The target is an ArnR1-like winged helix-turn-helix domain-containing protein from a Nitrososphaerales archaeon: MKTIRRSKLERLIDILKVIADADSIRQTHVMYKANLTWDELKKDLQLLMSLELIGRTTMSEGIFYKITSLGLDILSHFDKIESTLKLSSEKSPSSNFGSYVVEVP

The starting design is a 92-residue minibinder: SEELEYLEKIENFLDKAEDYVDKLEEILEKILKSPKLSPEEKERAKKLLEYVKSFKKTIKVQQKIIKVAKKEEKEEEKEEDKLKKKKKKDED

Backbone model:
């Protein structure tokens, strides 16, 4: 039986992906795009900041986040571990839909 | 649980990767101390050592993430066990 809820690891990776996809993103948009409760948002962002995977900037418009180079590395490395361990272990042909191994010339 | 087993597989992978990277870092540091290498060979070893150190840093961060994820999963399992015990008690 598949769980209805994301694991902690999946949630953290989703947050990093949302922030990485944006150049700079408002805290409330992170909550919306990553489908977070307020409590999850506060805990997860605090953890990600403490690990230096994201940076926080307070501006007159609000609180914004931007991914760090370490955060990008972490995303890439978890993606490679997932591939190695077959984390999408359904053996679906569509599981190889992205070939991001050659992003740098 | 299935999630805990998955997280432990990732943790074991990272532990093994850390051991390998530690050995490689040690080798590269010894190479860089040797006067026998050409300047070009030293520069390549220096760049590789930089990559190895960066990789080691990411492994350590990944290990921390996995430990936090394992802790949360264990707490969820404890809460589920308490709920099952309460339901069993209420049925009696």
């Amino acid at each position: 039986m598949k769980t209805i809820r994301r694991s902690k690891l999946e949630r953290l990776i989703d947050i990093l992906k949302v922030i990485a996809d944006a150049d700079s993103i408002r805290q409330t948009h992170v909550m919306y795009k990553a489908n977070l409760t307020w409590d999850e948002l506060k805990k997860d962002l605090q953890l990600l900041m403490s690990l230096e995977l994201i940076g926080r900037t307070t501006m007159s418009e609000g609180i914004f986040y931007k991914i760090t180079s370490l955060g990008l590395d972490i995303l890439s490395h978890f993606d490679k571990i997932e591939s190695t361990l077959k984390l999408s272990s359904e053996k679906s042909p569509s599981s190889n839909f992205g070939s991001y191994v050659v992003e740098v010339p | 649980s299935e999630e805990l087993e998955y997280l432990e597989k990732i943790e074991n992978f990272l532990d093994k990767a850390e051991d390998y990277v530690d050995k490689l870092e040690e080798i590269l540091e010894k190479i860089l101390k040797s006067p026998k290498l050409s300047p070009e060979e030293k520069e390549r070893a220096k760049k590789l050592l930089e990559y190895v150190k960066s990789f080691k840093k990411t492994i350590k961060v990944q290990q921390k993430i996995i430990k936090v994820a394992k802790k949360e999963e264990k707490e969820e399992e404890k809460e589920e066990d308490k709920l099952k015990k309460k339901k069993k008690k209420d049925e009696d």

The site is largely helical, with a hydrophobic surface formed by target L9, L51, I74, F78, I81 and L85, alongside K8 and H77. Binder helix 1 brings I10, F13 and L14 against target I81, while helix 2 runs from target H77 past I74 and F78 to salt bridges with R5, K8 and R11. All structures and binding effects here are computed, and experiments would be needed to confirm them. Each variant is compared with the template, the best design so far.

The first variant combines Y6->F, K57->E and K64->Q, and predicted affinity falls sharply. In the template, binder Y6 has no stable partner, K57 grazes target E52 and L70, and K64 rests on target L51. The variant cannot be placed reliably, so its contacts are unknown, although a glutamate near target E52 could be repelled.

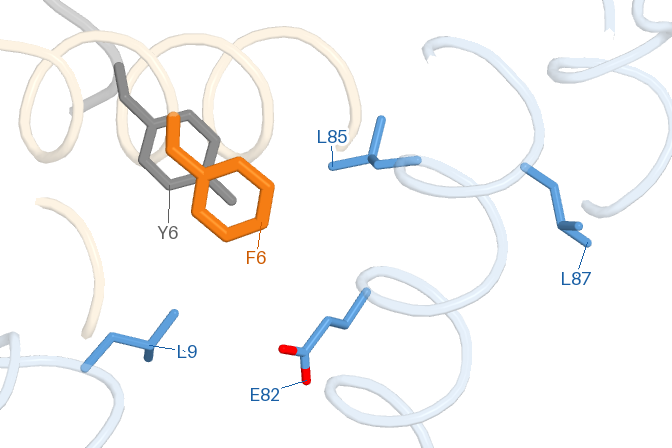
Y6->F near target L9, E82 and L85, with the old side chain gray, the new one orange and target residues blue. Throughout, dashed lines are the polar contacts of just the one model drawn; a bond that most other predictions lack is treated as absent in the text.

Together, Q62->W, A69->E and E72->Y are predicted to be very harmful. No dependable binding mode emerges. Tryptophan may be too large where binder Q62 meets target I74 and F78, and tyrosine lacks the charge that lets binder E72 pair with target K8 and R11.

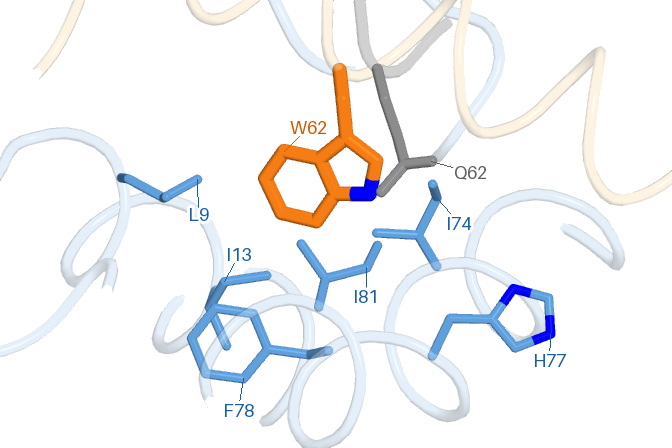
Q62->W beside target I74, H77 and F78.

With V61->T, Q62->L and E72->D, predicted affinity falls. Binder L62 retains the contacts with target I74 and F78, but T61 loses target L51, and the shorter D72 bridges to target K8 without reaching R11. Binder I65 and I66 also leave target F78, so the cost may be spread along helix 2.

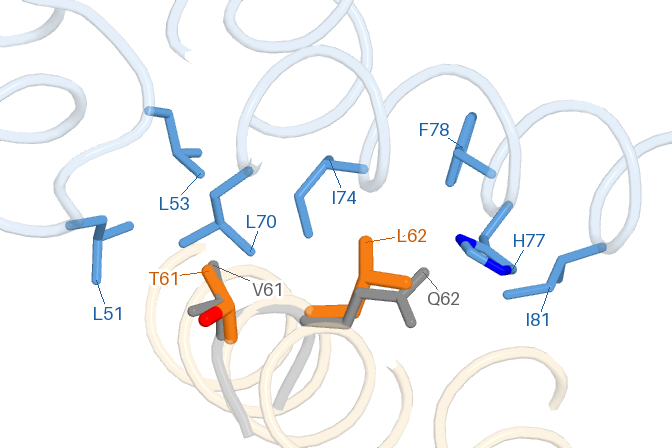
V61->T and Q62->L among target L51, L53, I74 and F78.

The replacements Y6->W, K57->R and V61->Q greatly lower predicted affinity. Binder V61 lies against target L51, L53 and I74, a nonpolar patch that may suit a longer, polar glutamine poorly. The modelled complex is too uncertain to check this.

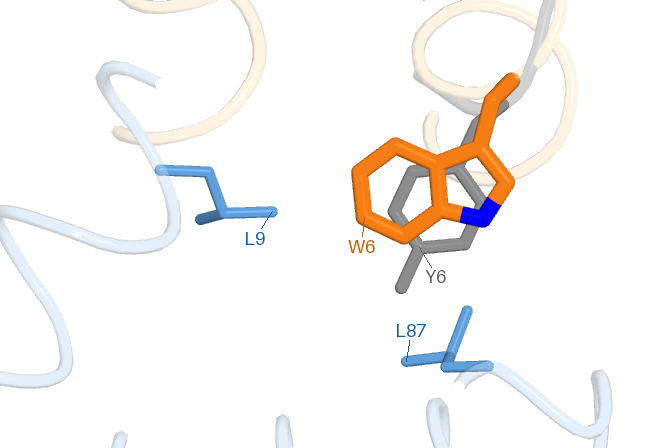
Y6->W near target L9 and L87, with the variant laid onto the template's pose.

For F55->L, T58->V and E72->D, predicted affinity rises, and this variant becomes the template. Binder residue 55 trades target H77 for V101. Binder V58 keeps target H77 but loses I74, as does Q62 its own I74 contact, and D72 touches target K8 without either former salt bridge. Exchanging the threonine hydroxyl for a methyl may favor burial, but the thinner contacts do not readily explain the gain.

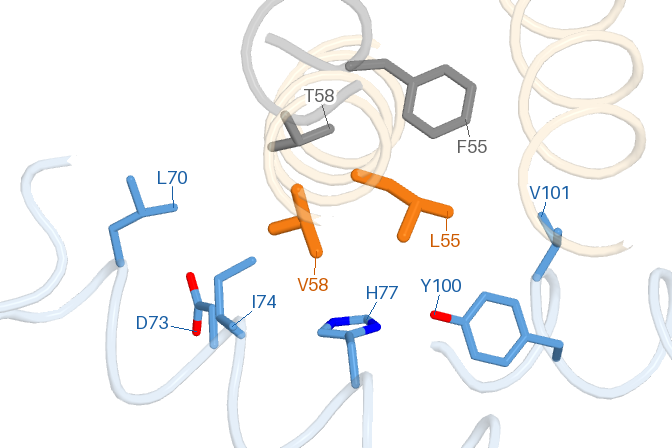
T58->V and F55->L with target I74, H77 and V101.

Introducing L55->R, Q62->N and E73->K causes a large drop in predicted affinity. Binder N62 gains a hydrogen bond to target H77, but R55 gives up target V101, and position 73 still has no lasting partner. Binder V68 and A69 lose target L47 and K8, respectively. The new bond apparently cannot offset the lost packing.

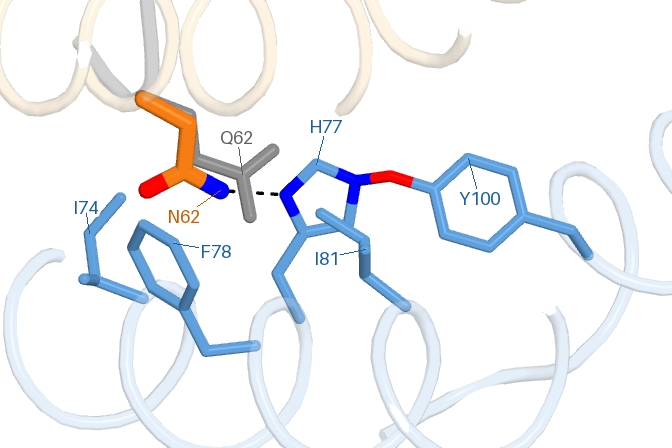
Q62->N beside target H77 and F78.

The combination L55->V, V61->W and Q62->V is predicted to be strongly harmful. In the template, these positions touch target V101, L53 with I74, and F78, respectively. The variant has no trustworthy placement, perhaps because a much larger side chain at 61 holds helix 2 off the surface.

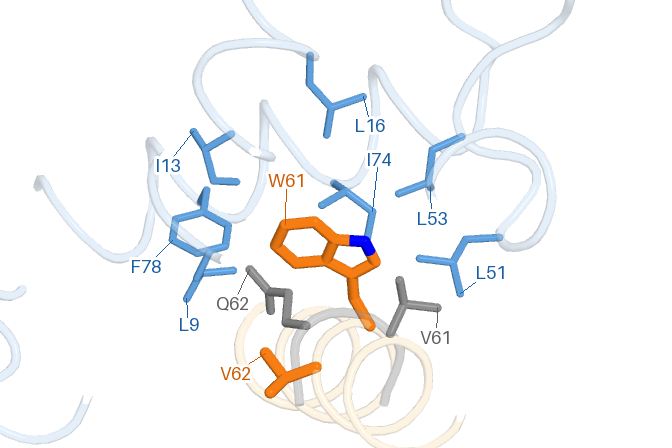
V61->W and Q62->V near target L53, I74 and F78.

When L14->W, Q62->F and A69->W are combined, predicted affinity falls steeply. Large aromatic rings replace side chains that fit against target I81, F78 and K8. Crowding is a plausible cause, though the new contacts cannot be established.

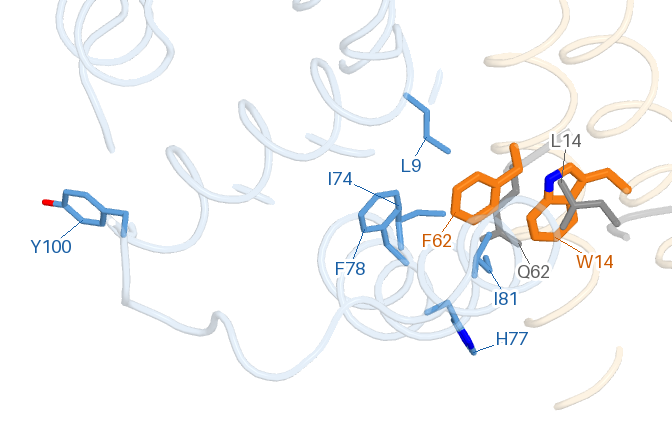
Q62->F and L14->W around target F78 and I81.

A variant carrying V58->L, E73->S and E76->D has much lower predicted affinity. Binder L58 reaches target L70, D73 and I74 as well as H77, S73 skims target K8, and D76 moves its salt bridge from target R5 to K8. The binder shifts, however, breaking the E3 hydrogen bond to target S7 and separating F13 from target F97 and Y100, which it touches in the template. Local gains may thus come at the expense of helix 1.

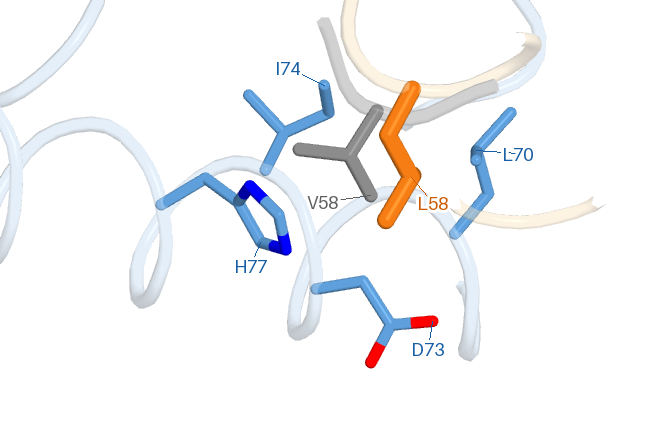
V58->L against target L70, D73, I74 and H77.

The set F13->W, A69->D and D72->E is predicted to do substantial harm. Binder F13 sits among target I81, T84, F97 and Y100, where tryptophan may not fit. Positions 69 and 72 both adjoin target K8, yet offering it two acids does not yield a well-defined complex.

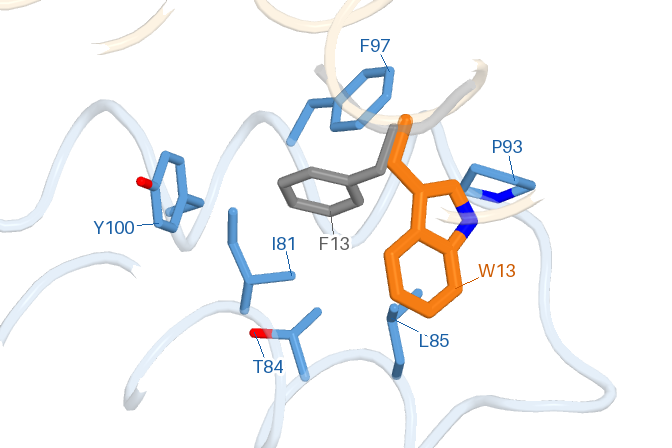
F13->W among target I81, T84, F97 and Y100, with the variant superimposed on the template's pose.

Predicted affinity falls markedly with K64->R, I66->G and E73->D. Glycine removes the binder side chain that covers target L9 and F78, and it tends to destabilize helices. That seems more disruptive than the charge-preserving replacements at 64, beside target L51, and at the unengaged position 73, but the variant's placement is unresolved.

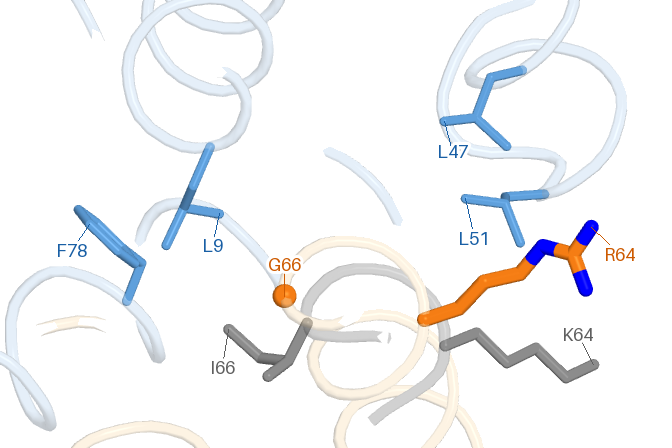
K64->R and I66->G with target L9, L51 and F78.

Combining I10->K, A17->V and A69->E is predicted to be highly harmful. Lysine puts a charge where binder I10 meets target I81, a likely penalty, while the two alanines lie near target F97 and K8. No reliable complex results, as with the earlier variants bearing an acid at binder position 69, though none isolates that change.

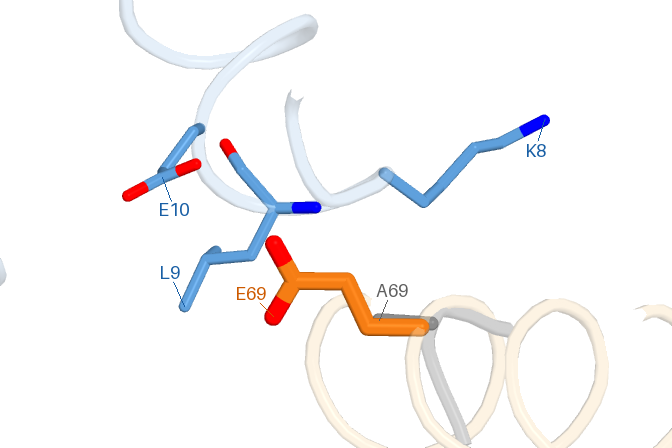
A69->E near target K8, L9 and E10, with the variant overlaid on the template's pose.

With A17->I, Y20->Q and V58->L, the predicted loss of affinity is large. Binder L58 adds target D73 and I74, but I17 finds no steady partner and Q20 loses the tyrosine's contact with target V101. Binder F13 and K16 also part from target F97. Again, more packing at position 58 accompanies less along helix 1.

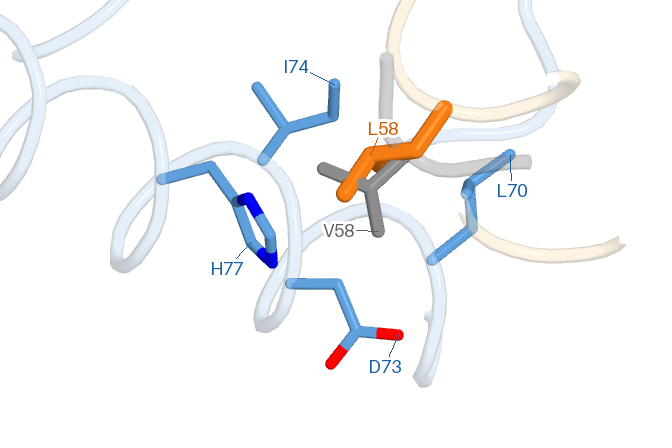
V58->L beside target D73, I74 and H77.

The replacements K16->L, V61->R and Q62->W send predicted affinity far below the template's. Binder K16 normally leans on target F97, while V61 and Q62 cover target L53, I74 and F78. Burying an arginine there next to a bulky tryptophan is probably costly, although no credible structure is available to show it.

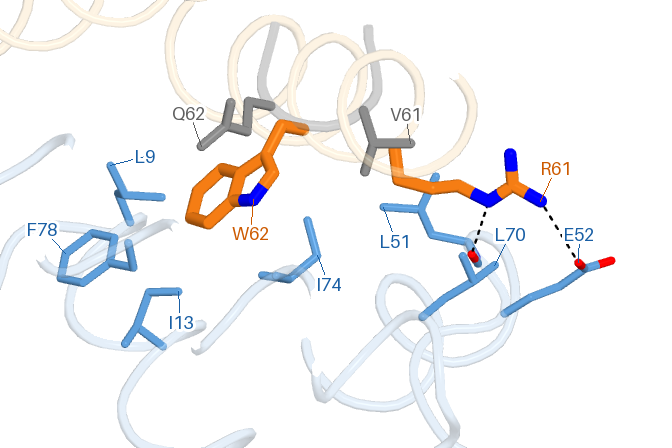
Q62->W and V61->R near target L51, I74 and F78.

Taken together, Y6->H, Y20->W and V58->Y are predicted to be severely harmful. Binder Y6 is peripheral, whereas Y20 and V58 lie on target V101 and H77. The binding geometry becomes uncertain, possibly because tyrosine overfills the space at 58, in keeping with both leucine variants there.

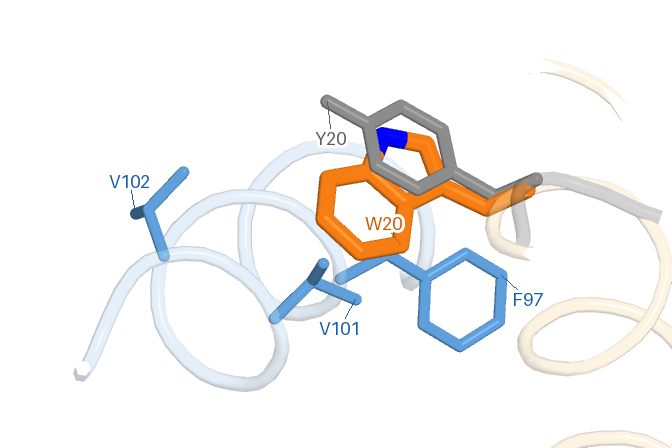
Y20->W near target F97, V101 and V102, with the variant placed on the template's pose.

After V61->T, I66->L and E76->L, predicted affinity declines. Binder T61 keeps target L53 and I74, but L66 loses target L9, and L76 cannot form the salt bridge to target R5. New contacts from binder K57 to target E52 and from A69 to target L9 appear insufficient to compensate.

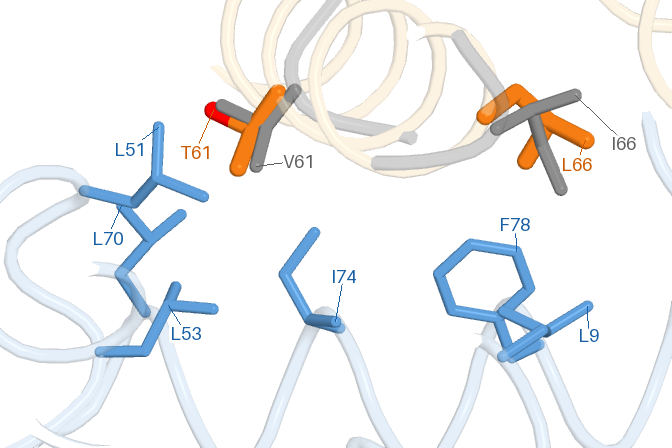
V61->T and I66->L with target L9, L53, I74 and F78.

The variant with A17->Q, V61->T and Q62->L is predicted to be helpful and becomes the template. Where alanine only brushed target F97, binder Q17 hydrogen-bonds to target H77. Binder L62 spans target I74, H77 and F78, where glutamine touched only F78, and K57 and V58 gain packing nearby. These additions may outweigh T61 losing target L53 and helix 1 leaving target F97 and Y100. The same pair at 61 and 62 accompanied a decline earlier, so Q17 or the changed template may matter.

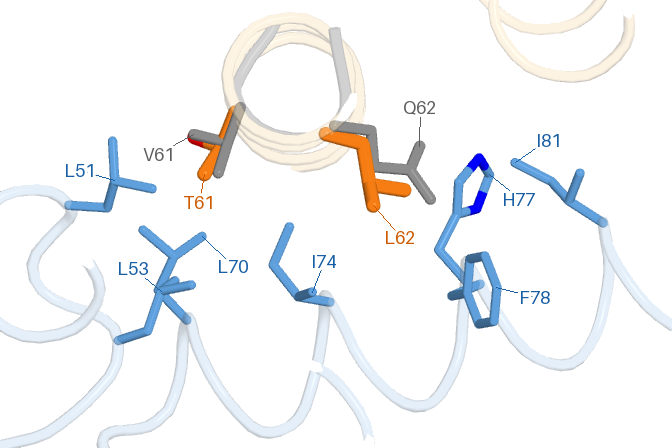
Q62->L and V61->T against target I74, H77 and F78.

With Y6->K, K9->R and S54->N, predicted affinity rises, and all three pass into the template. Each position previously made only glancing contact. Now binder K6 lies against target L87, R9 hydrogen-bonds to the backbone of target L85, and N54 hydrogen-bonds to target D73. Binder I10 and F13 add target L87 and L85, respectively, suggesting that polar contacts at the rim help seat the hydrophobic center.

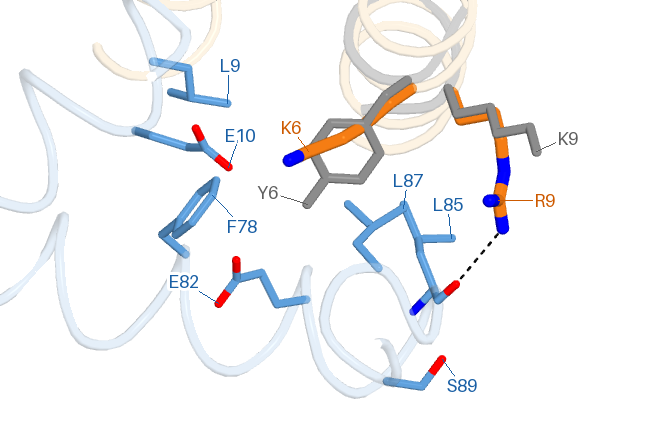
Y6->K and K9->R near target E82, L85 and L87.

Applying R9->N, I10->L and F13->W lowers predicted affinity greatly. The shorter binder N9 loses the bond to target L85, L10 only skims target I81, and W13 exchanges target T84 for Y100. Binder K6, L14 and Q17 lose their contacts too, consistent with a general loosening of helix 1.

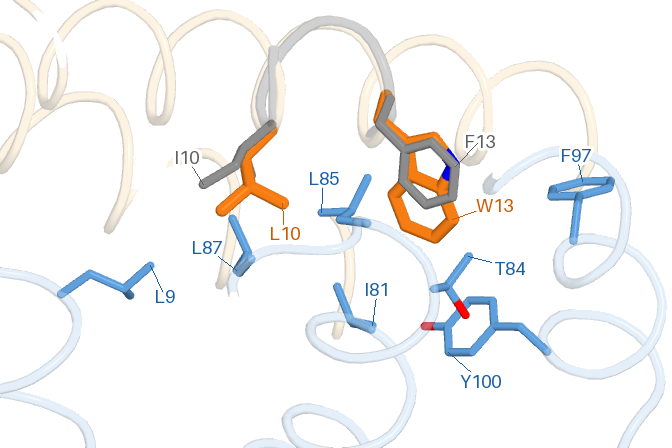
F13->W and I10->L near target I81, L85 and Y100, with the template laid onto the variant's pose.

The best design carries Y6->K, K9->R, A17->Q, S54->N, F55->L, T58->V, V61->T, Q62->L and E72->D. Its interface is modelled with confidence, and its predicted affinity is far above that of the start. Its sequence is: SEELEKLERIENFLDKQEDYVDKLEEILEKILKSPKLSPEEKERAKKLLEYVKNLKKVIKTLQKIIKVAKKDEKEEEKEEDKLKKKKKKDED

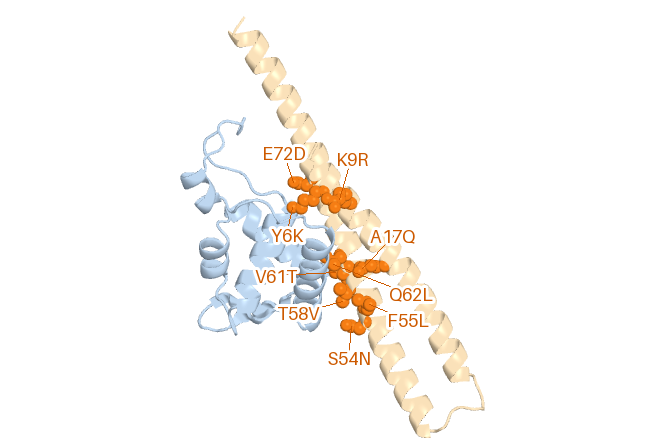
The final complex, with the target pale blue, the binder pale orange and side chains that differ from the start as orange spheres.

The predictions favor a closely fitted hydrophobic center: binder I10, F13 and L14 on target I81, and compact V58 and T61 with medium-sized L62 across target I74, H77 and F78. Nonpolar binder L7, I66 and A69 cover target L9, and I65 covers target L51. Around this center they favor polar side chains able to reach a partner, with binder E3, R9, Q17, N54 and K57 meeting target S7, the L85 backbone, H77, D73 and E52, respectively. Because the replacements come in groups, rules for single positions remain inferences. The predictions argue against aromatic bulk at binder positions 58, 61 and 62, tryptophan at 13 or 14, positive charge at 10 or 61, glycine at 66, and acidic or large side chains at 69.